The target is a PIN-like protein of the DUF5615 family from Cytophagales, or possibly one domain of it.

Target sequence: MTIVTKDSDFSDRILLSVPPPKIIHIRIGNVSMRDFHALISSVWEDILTLSKEYKLVIVFKDRLEAVN

The site pairs a helical face, carrying acidic D46 and E53 and nonpolar L50, with a strand running from R63 to N68; Y54 lies in a loop just past the helix. The binder is a 125-residue nanobody.

Starting sequence: QVQLVESGGGSVQAGGSLRLSCAASGKISSNYAMGWFRQAPGKEREGVAALSRSRGIGYYADSVKGRFTVSLDNAKNTVYLQMNSLKPEDTALYYCAALSNEYYPKLRPEDVDYWGQGTQVTVSA

In silico complex, binder last:
Amino acid sequence: MTIVTKDSDFSDRILLSVPPPKIIHIRIGNVSMRDFHALISSVWEDILTLSKEYKLVIVFKDRLEAVN
Amino acid sequence: QVQLVESGGGSVQAGGSLRLSCAASGKISSNYAMGWFRQAPGKEREGVAALSRSRGIGYYADSVKGRFTVSLDNAKNTVYLQMNSLKPEDTALYYCAALSNEYYPKLRPEDVDYWGQGTQVTVSA
């Protein structure tokens, strides 16, 4: 199960855990809820696919990173 | 014949930064991710980071996440490793590598088809 929420402060981060423990870390910074939803929707399938293979996926405004 | 040429190694104090470069001198198939491995004395070679060139996704060992960033300069056909907040345990010989799994590089030495010669990074306390 993956939970995604908007980060309202640039320094704030959201850690999500799925079984086996997998984490999706959102580092998008201050954006509107509309822009947040648009961004997450555009990369959602990539996020889910990466989360099957890597223990941590980090979502930036302009890129994704995966941690082995 | 493909040759990978590393540069940018050197000595730095803990907390410092270095940027490694890797230029390919031959044809490297778009099916390869480009990445970095390192080997400290008495240890096995370990994966550090890799870049999926087609997807722009960076892949990192847990030990370097948040400190190291892999990137590509398309104009120069050069892959970089930006190393920030360096620690003495980062001291190693760093190798550029072409990994056969471009989409899901697992940073395993057995997945590497082409190695560079290595560049030394030394981090003093």
């Amino acid at each position: 199960m993956t939970i995604v929420t908007k980060d309202s402060d640039f320094s704030d981060r959201i850690l999500l855990s799925v079984p086996p423990p997998k984490i999706i870390h959102i580092r998008i910074g201050n954006v509107s809820m509309r822009d947040f939803h648009a961004l997450i929707s555009s990369v959602w399938e990539d996020i889910l696919t990466l989360s099957k293979e890597y223990k941590l996926v980090i979502v930036f405004k302009d890129r994704l990173e995966a941690v082995n | 014949q493909v040759q990978l040429v590393e540069s940018g190694g050197g000595s730095v104090q803990a907390g410092g930064s270095l940027r490694l470069s890797c230029a390919a001198s031959g044809k490297i198939s778009s099916n390869y991710a480009m990445g970095w491995f390192r080997q400290a004395p008495g240890k096995e070679r370990e994966g550090v980071a890799a870049l999926s060139r087609s997807r722009g996704i960076g892949y990192y060992a847990d030990s370097v996440k948040g400190r190291f960033t892999v990137s590509l300069d398309n104009a120069k056909n050069t892959v970089y490793l930006q190393m920030n907040s360096l620690k003495p345990e980062d001291t190693a010989l760093y190798y550029c590598a072409a990994l056969s799994n471009e989409y899901y590089p697992k940073l395993r030495p057995e997945d590497v088809d082409y190695w560079g010669q290595g560049t030394q990074v030394t981090v003093s306390a």

Structures and effects on binding are all computed, with a model judging each interface, and none is measured. Residues are numbered sequentially along each chain, not by an antibody scheme. Each step changes the binder and is compared with the parent, the best design so far.

## Step 1

R55E/G56Q/Y104W alters two binding loops. In CDR2, R55 forms a salt bridge with target D46 and G56 grazes target L64; in CDR3, Y104 rests on target T49 and L50. The variant scores far below the parent, with no reliable pose. Facing one acid with another is a likely cause.

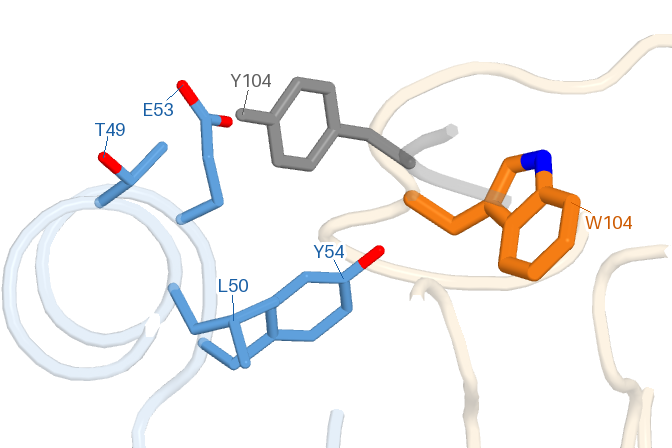
Y104W laid onto the parent's pose near target T49, L50, E53 and Y54, with the old side chain gray, the new orange and target residues blue. Here and below, any dashes link polar atoms that lie close in one sampled model; the text follows the consensus of the predictions, so the two can differ.

## Step 2

G56N/Y104T replaces the same glycine beside the strand and tyrosine on the helix. It ranks higher and becomes the parent.

N56 brushes target D62, R63 and L64, while T104 packs against target Y54 and hydrogen-bonds to it through the backbone. Nearby, binder I57 reaches target L50, G58 gains a backbone bond to target L64, and Y103 bonds to target D46. The loops appear to settle closer, though neither change can be credited alone.

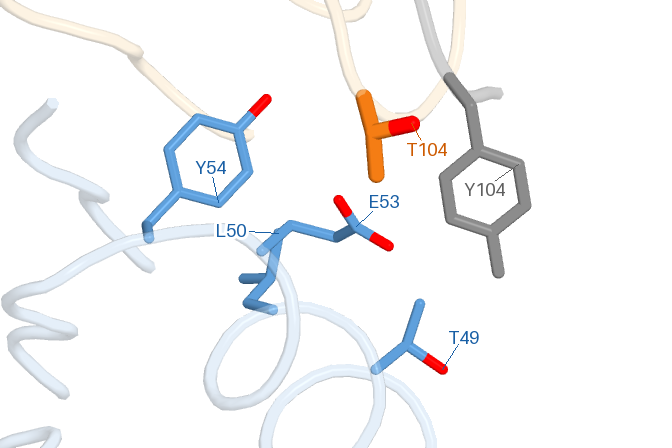
Y104T beside target T49, L50, E53 and Y54.

## Step 3

Y103N/K106M removes a tyrosine touching target D46 and T49 and a lysine salt-bridged to target E53. The result scores below the parent. N103 makes no lasting contact. M106 keeps a backbone bond to target N68 and leans on target Y54, which probably cannot repay the lost polar contacts.

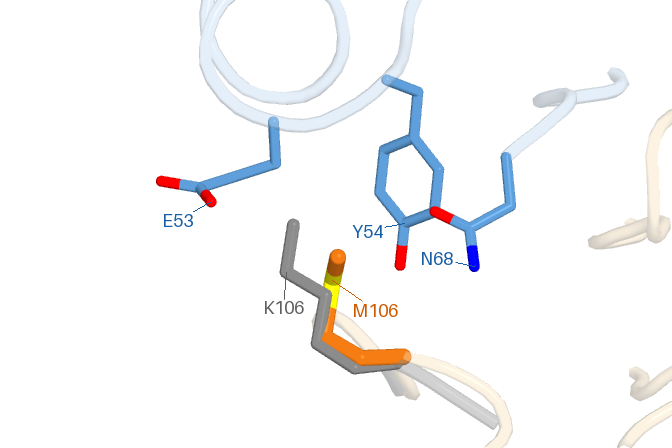
K106M with target E53, Y54 and N68.

## Step 4

In I57E/T104V/K106L, the outgoing isoleucine covers target L50 and L64, the threonine meets target Y54, and the lysine pairs with target E53. This design ranks far lower and cannot be placed with confidence. Burying a carboxylate between leucines is probably costly, as is losing the salt bridge.

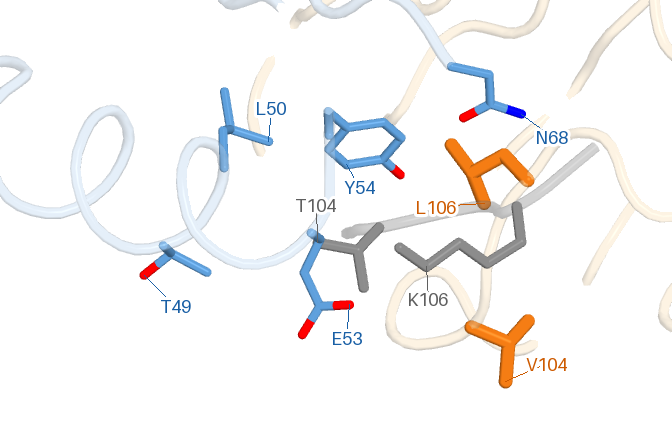
T104V/K106L laid onto the parent's pose near target Y54, E53 and N68.

## Step 5

I57L/G58A/T104L changes the isoleucine on the target's leucines, the glycine whose backbone bonds to target L64 and A66, and the threonine at target Y54. It falls far below the parent. No dependable pose emerges, so contacts cannot explain why such mild chemistry fares so poorly.

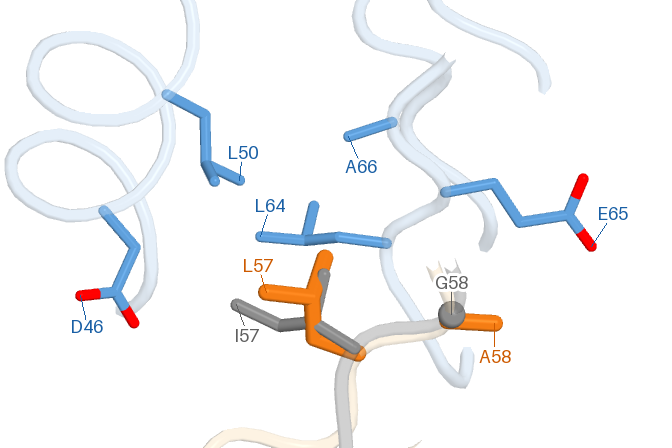
I57L/G58A near target L50, L64, E65 and A66.

## Step 6

I57L/G58H/T104S revisits those three positions, with their contacts to the target's leucines, strand and Y54. The variant ranks lower.

L57 still covers both leucines, and H58 keeps the backbone bonds while touching target R63 and E65, so position 58 has room for a ring. S104 no longer packs on target Y54, and binder P105 loses its bond there; a looser CDR3 may outweigh the gains.

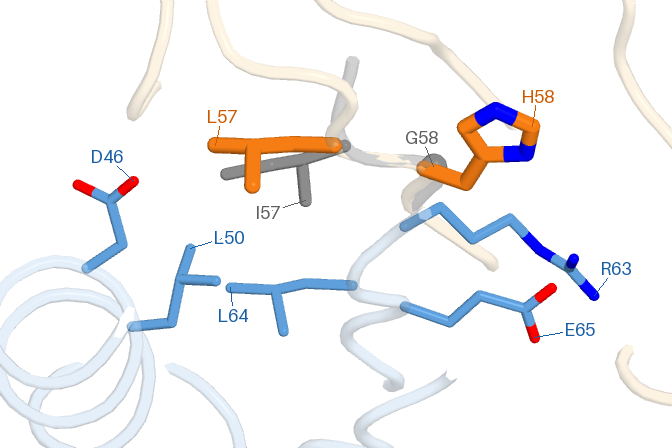
G58H/I57L among target L50, R63, L64 and E65.

## Step 7

R55D/I57T replaces the arginine paired with target D46 and the isoleucine on target L50 and L64. The design scores far below the parent and has no trustworthy pose. Aspartate probably repels D46, while threonine offers the leucines less nonpolar surface.

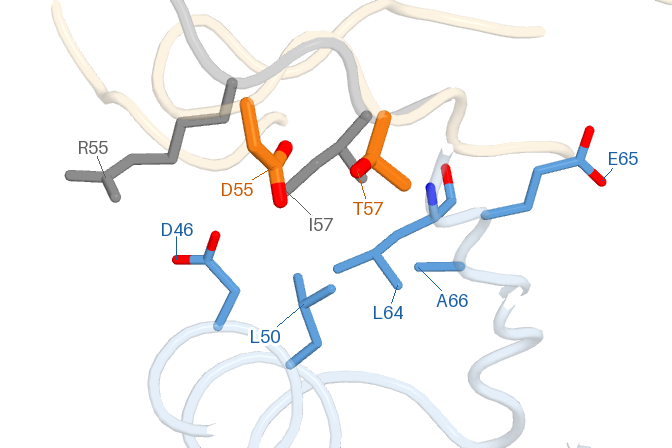
I57T/R55D laid onto the parent's pose near target D46, L50 and L64.

## Step 8

R55V/L107I changes that arginine again, along with a leucine that only skims target N68. It ranks far lower, without a convincing pose. Valine adds no repelling charge, which suggests that the salt bridge to target D46 itself matters, although L107I may contribute.

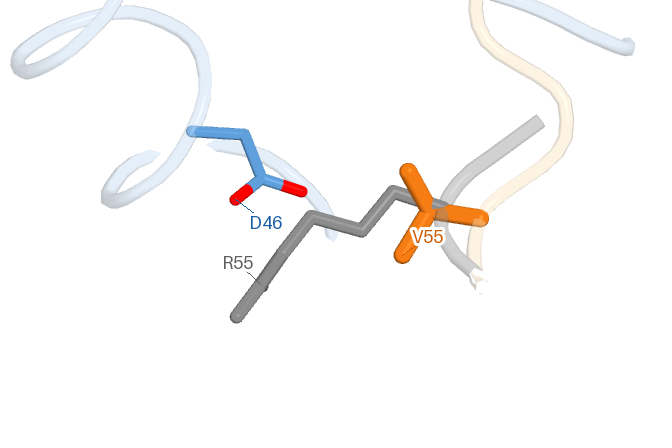
R55V laid onto the parent's pose near target D46.

## Step 9

N56F/T104Y/P105Y puts aromatics in place of an asparagine lightly touching the target strand and two residues bonded to target Y54. Their combination scores far below the parent, and its pose is uncertain. Tyrosine fits at 104 in the starting design, so suspicion falls more on F56 or the lost proline, which may shape CDR3.

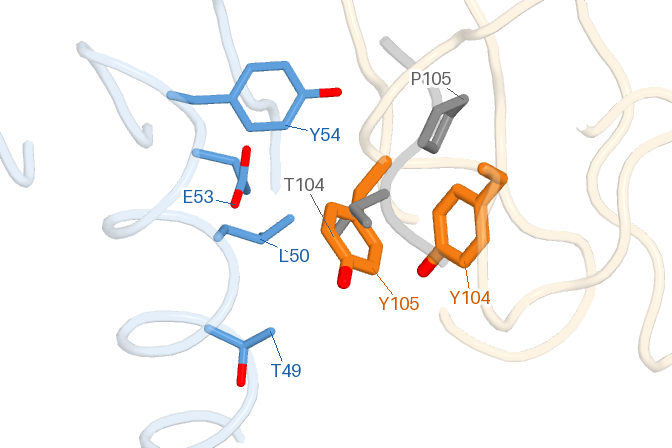
T104Y/P105Y near target T49, L50, E53 and Y54.

## Step 10

I57L/Y103R/K106R alters the binder's contacts with the target's leucines, D46 and E53, respectively. The variant ranks far lower. Arginines might be expected to suit these acids, but with no reliable pose the cause remains open.

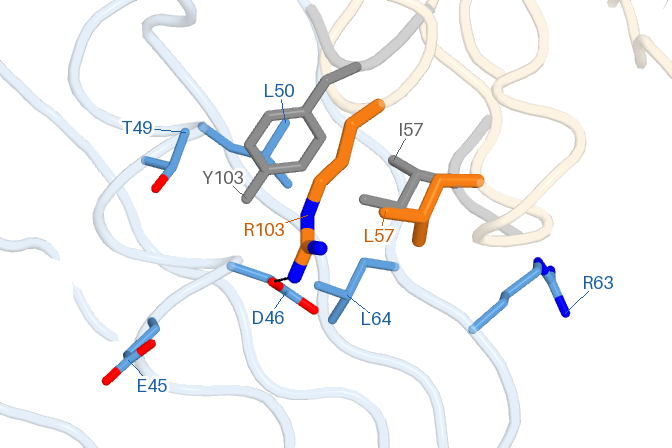
I57L/Y103R near target D46, T49, L50 and L64.

## Step 11

N56V/Y59K/Y103K replaces the asparagine beside the strand, a tyrosine packed on target L50, Y54 and A66, and the tyrosine bonded to target D46. This scores far below the parent and finds no settled pose. A charged lysine probably suits the largely nonpolar patch under position 59 poorly.

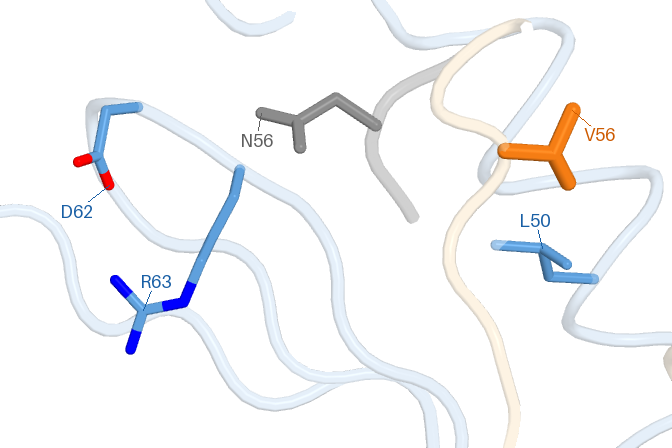
N56V laid onto the parent's pose near target L50, D62 and R63.

## Step 12

I57V/G58S trims the residue on target L50 and L64 and enlarges the glycine paired with the strand. It ranks lower than the parent. Both positions keep their contacts, but binder T104 loses its hold on target Y54, so a small shift in CDR2 may carry over to CDR3.

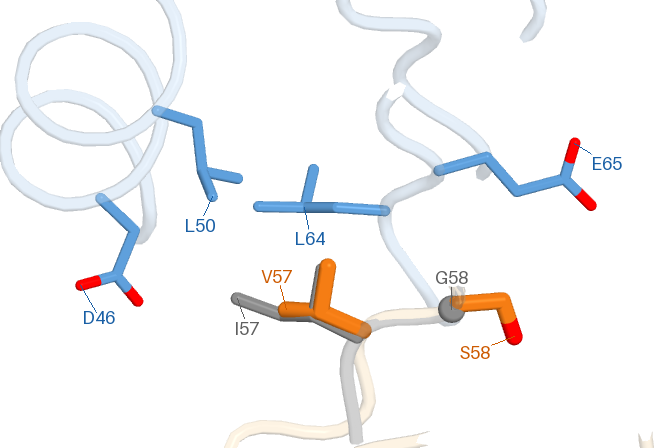
G58S/I57V with target D46, L50, L64 and E65.

## Step 13

G58I/P105G/K106E changes the strand-pairing glycine, the proline bonded to target Y54 and the lysine paired with target E53. The design scores below the parent. I58 and G105 preserve their backbone bonds, but E106 sits close to target E53, and the like charges probably repel.

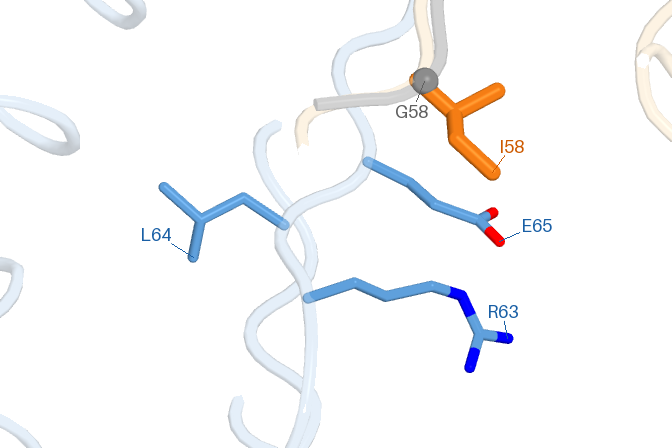
G58I beside target R63, L64 and E65.

## Step 14

R55E/I57K/Y59L replaces the partner of target D46 and both CDR2 residues resting on target L50. It ranks far lower, and no credible pose is found. Charge repulsion, a buried lysine and a missing aromatic ring could each contribute.

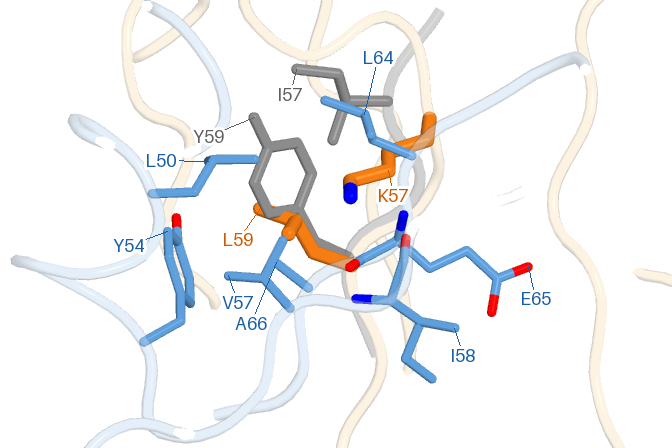
Y59L/I57K laid onto the parent's pose near target L50, Y54, L64 and A66.

## Step 15

G58Y/T104Y/K106R changes the glycine bonded to target L64 and A66, the threonine on target Y54 and the lysine at target E53. The variant scores above the parent and takes its place.

Y58 keeps both backbone bonds and packs on target R63. The restored Y104 covers target T49 and L50 and takes over the hydrogen bond to target D46 from binder Y103. R106 rests against target E53 without a salt bridge. Binder N56 gains a backbone bond to target L64, and framework K65 pairs with target E65, but both also appear in lower-ranking steps 6, 12 and 13. The two rings' broader packing is a likelier explanation, though no change is isolated.

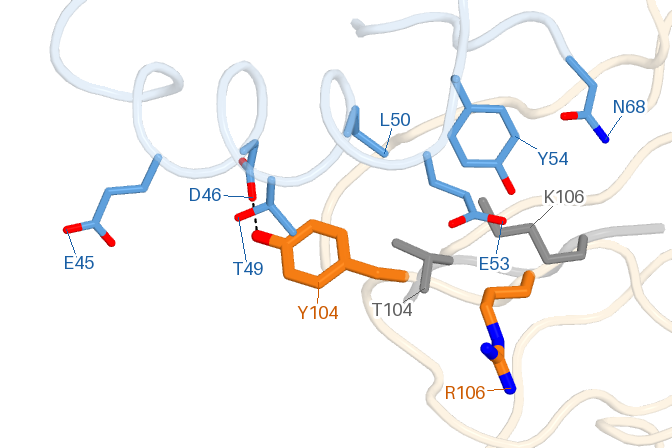
T104Y/K106R among target D46, T49, L50, E53 and Y54.

## Step 16

Y58L/E102P replaces the tyrosine on target R63 and a CDR3 glutamate with no steady target contact. The design ranks far lower than its new parent and lacks a reliable pose. Lost ring packing or a proline-distorted loop could be responsible.

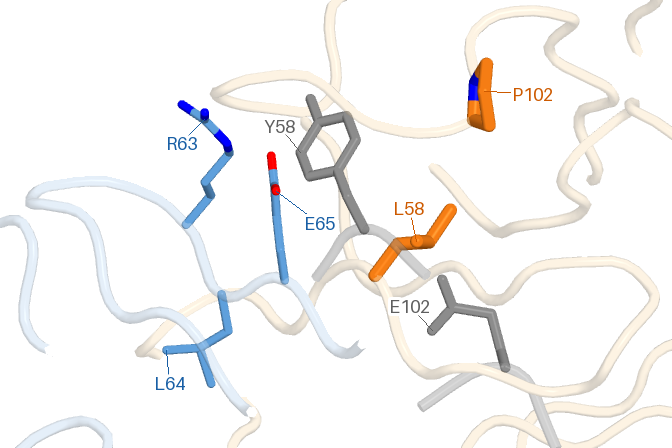
Y58L/E102P near target R63, L64 and E65.

## Step 17

R53K/Y58L/E102P repeats that pair and adds a change at a CDR2 arginine that also lacks a steady contact. It scores far below the parent. The binder shifts: L58 only grazes target L50, while K53 and P102 make no lasting contact. The blame again cannot be divided.

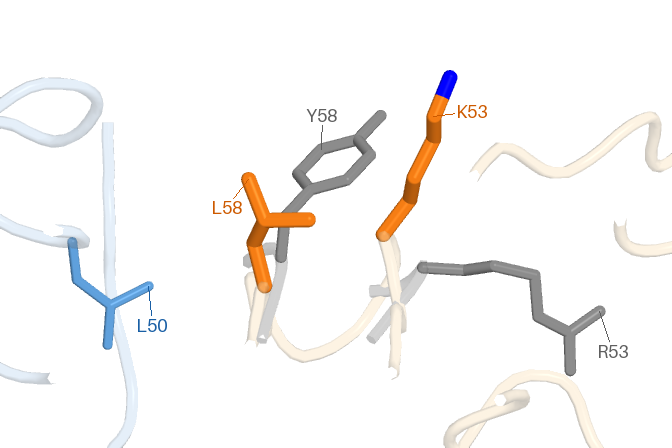
Y58L/R53K near target L50, with the old binder laid onto the new pose.

## What the target favors

The best design comes from step 15 and differs from the start by G56N/G58Y/K106R. It ranks far higher than the start, with a moderately confident predicted interface.

Final sequence: QVQLVESGGGSVQAGGSLRLSCAASGKISSNYAMGWFRQAPGKEREGVAALSRSRNIYYYADSVKGRFTVSLDNAKNTVYLQMNSLKPEDTALYYCAALSNEYYPRLRPEDVDYWGQGTQVTVSA

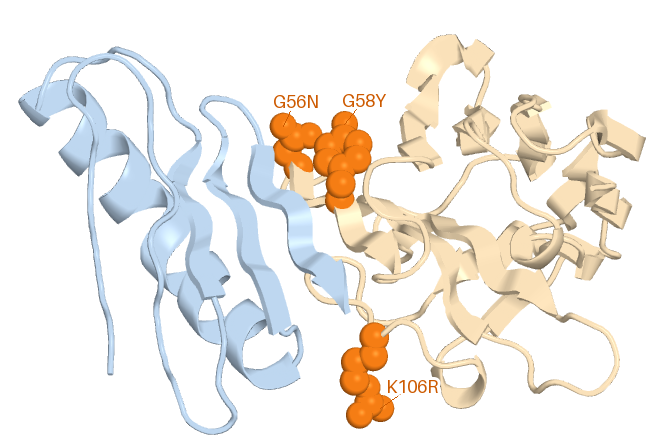
The final complex, with the target pale blue, the binder pale orange and side chains that differ from the start as orange spheres.

The predictions favor a binder whose backbone pairs with the target strand, through positions 56, 58 and 60 to target L64, A66 and N68. They favor N56 and Y58 against target R63, and nonpolar I57 with aromatic Y59 over target L50. In CDR3, Y104 covers the helix, though threonine is also accommodated, and P105 bonds to target Y54. Charges are best kept complementary: binder R55 at target D46, lysine or arginine at 106 near target E53, and framework D62 and K65 opposite target K55 and E65.

The predictions disfavor losing R55, placing acids opposite target D46 or E53, and putting charged or polar residues at binder positions 57 and 59. Because every step combines changes, these preferences are inferences from recurring patterns.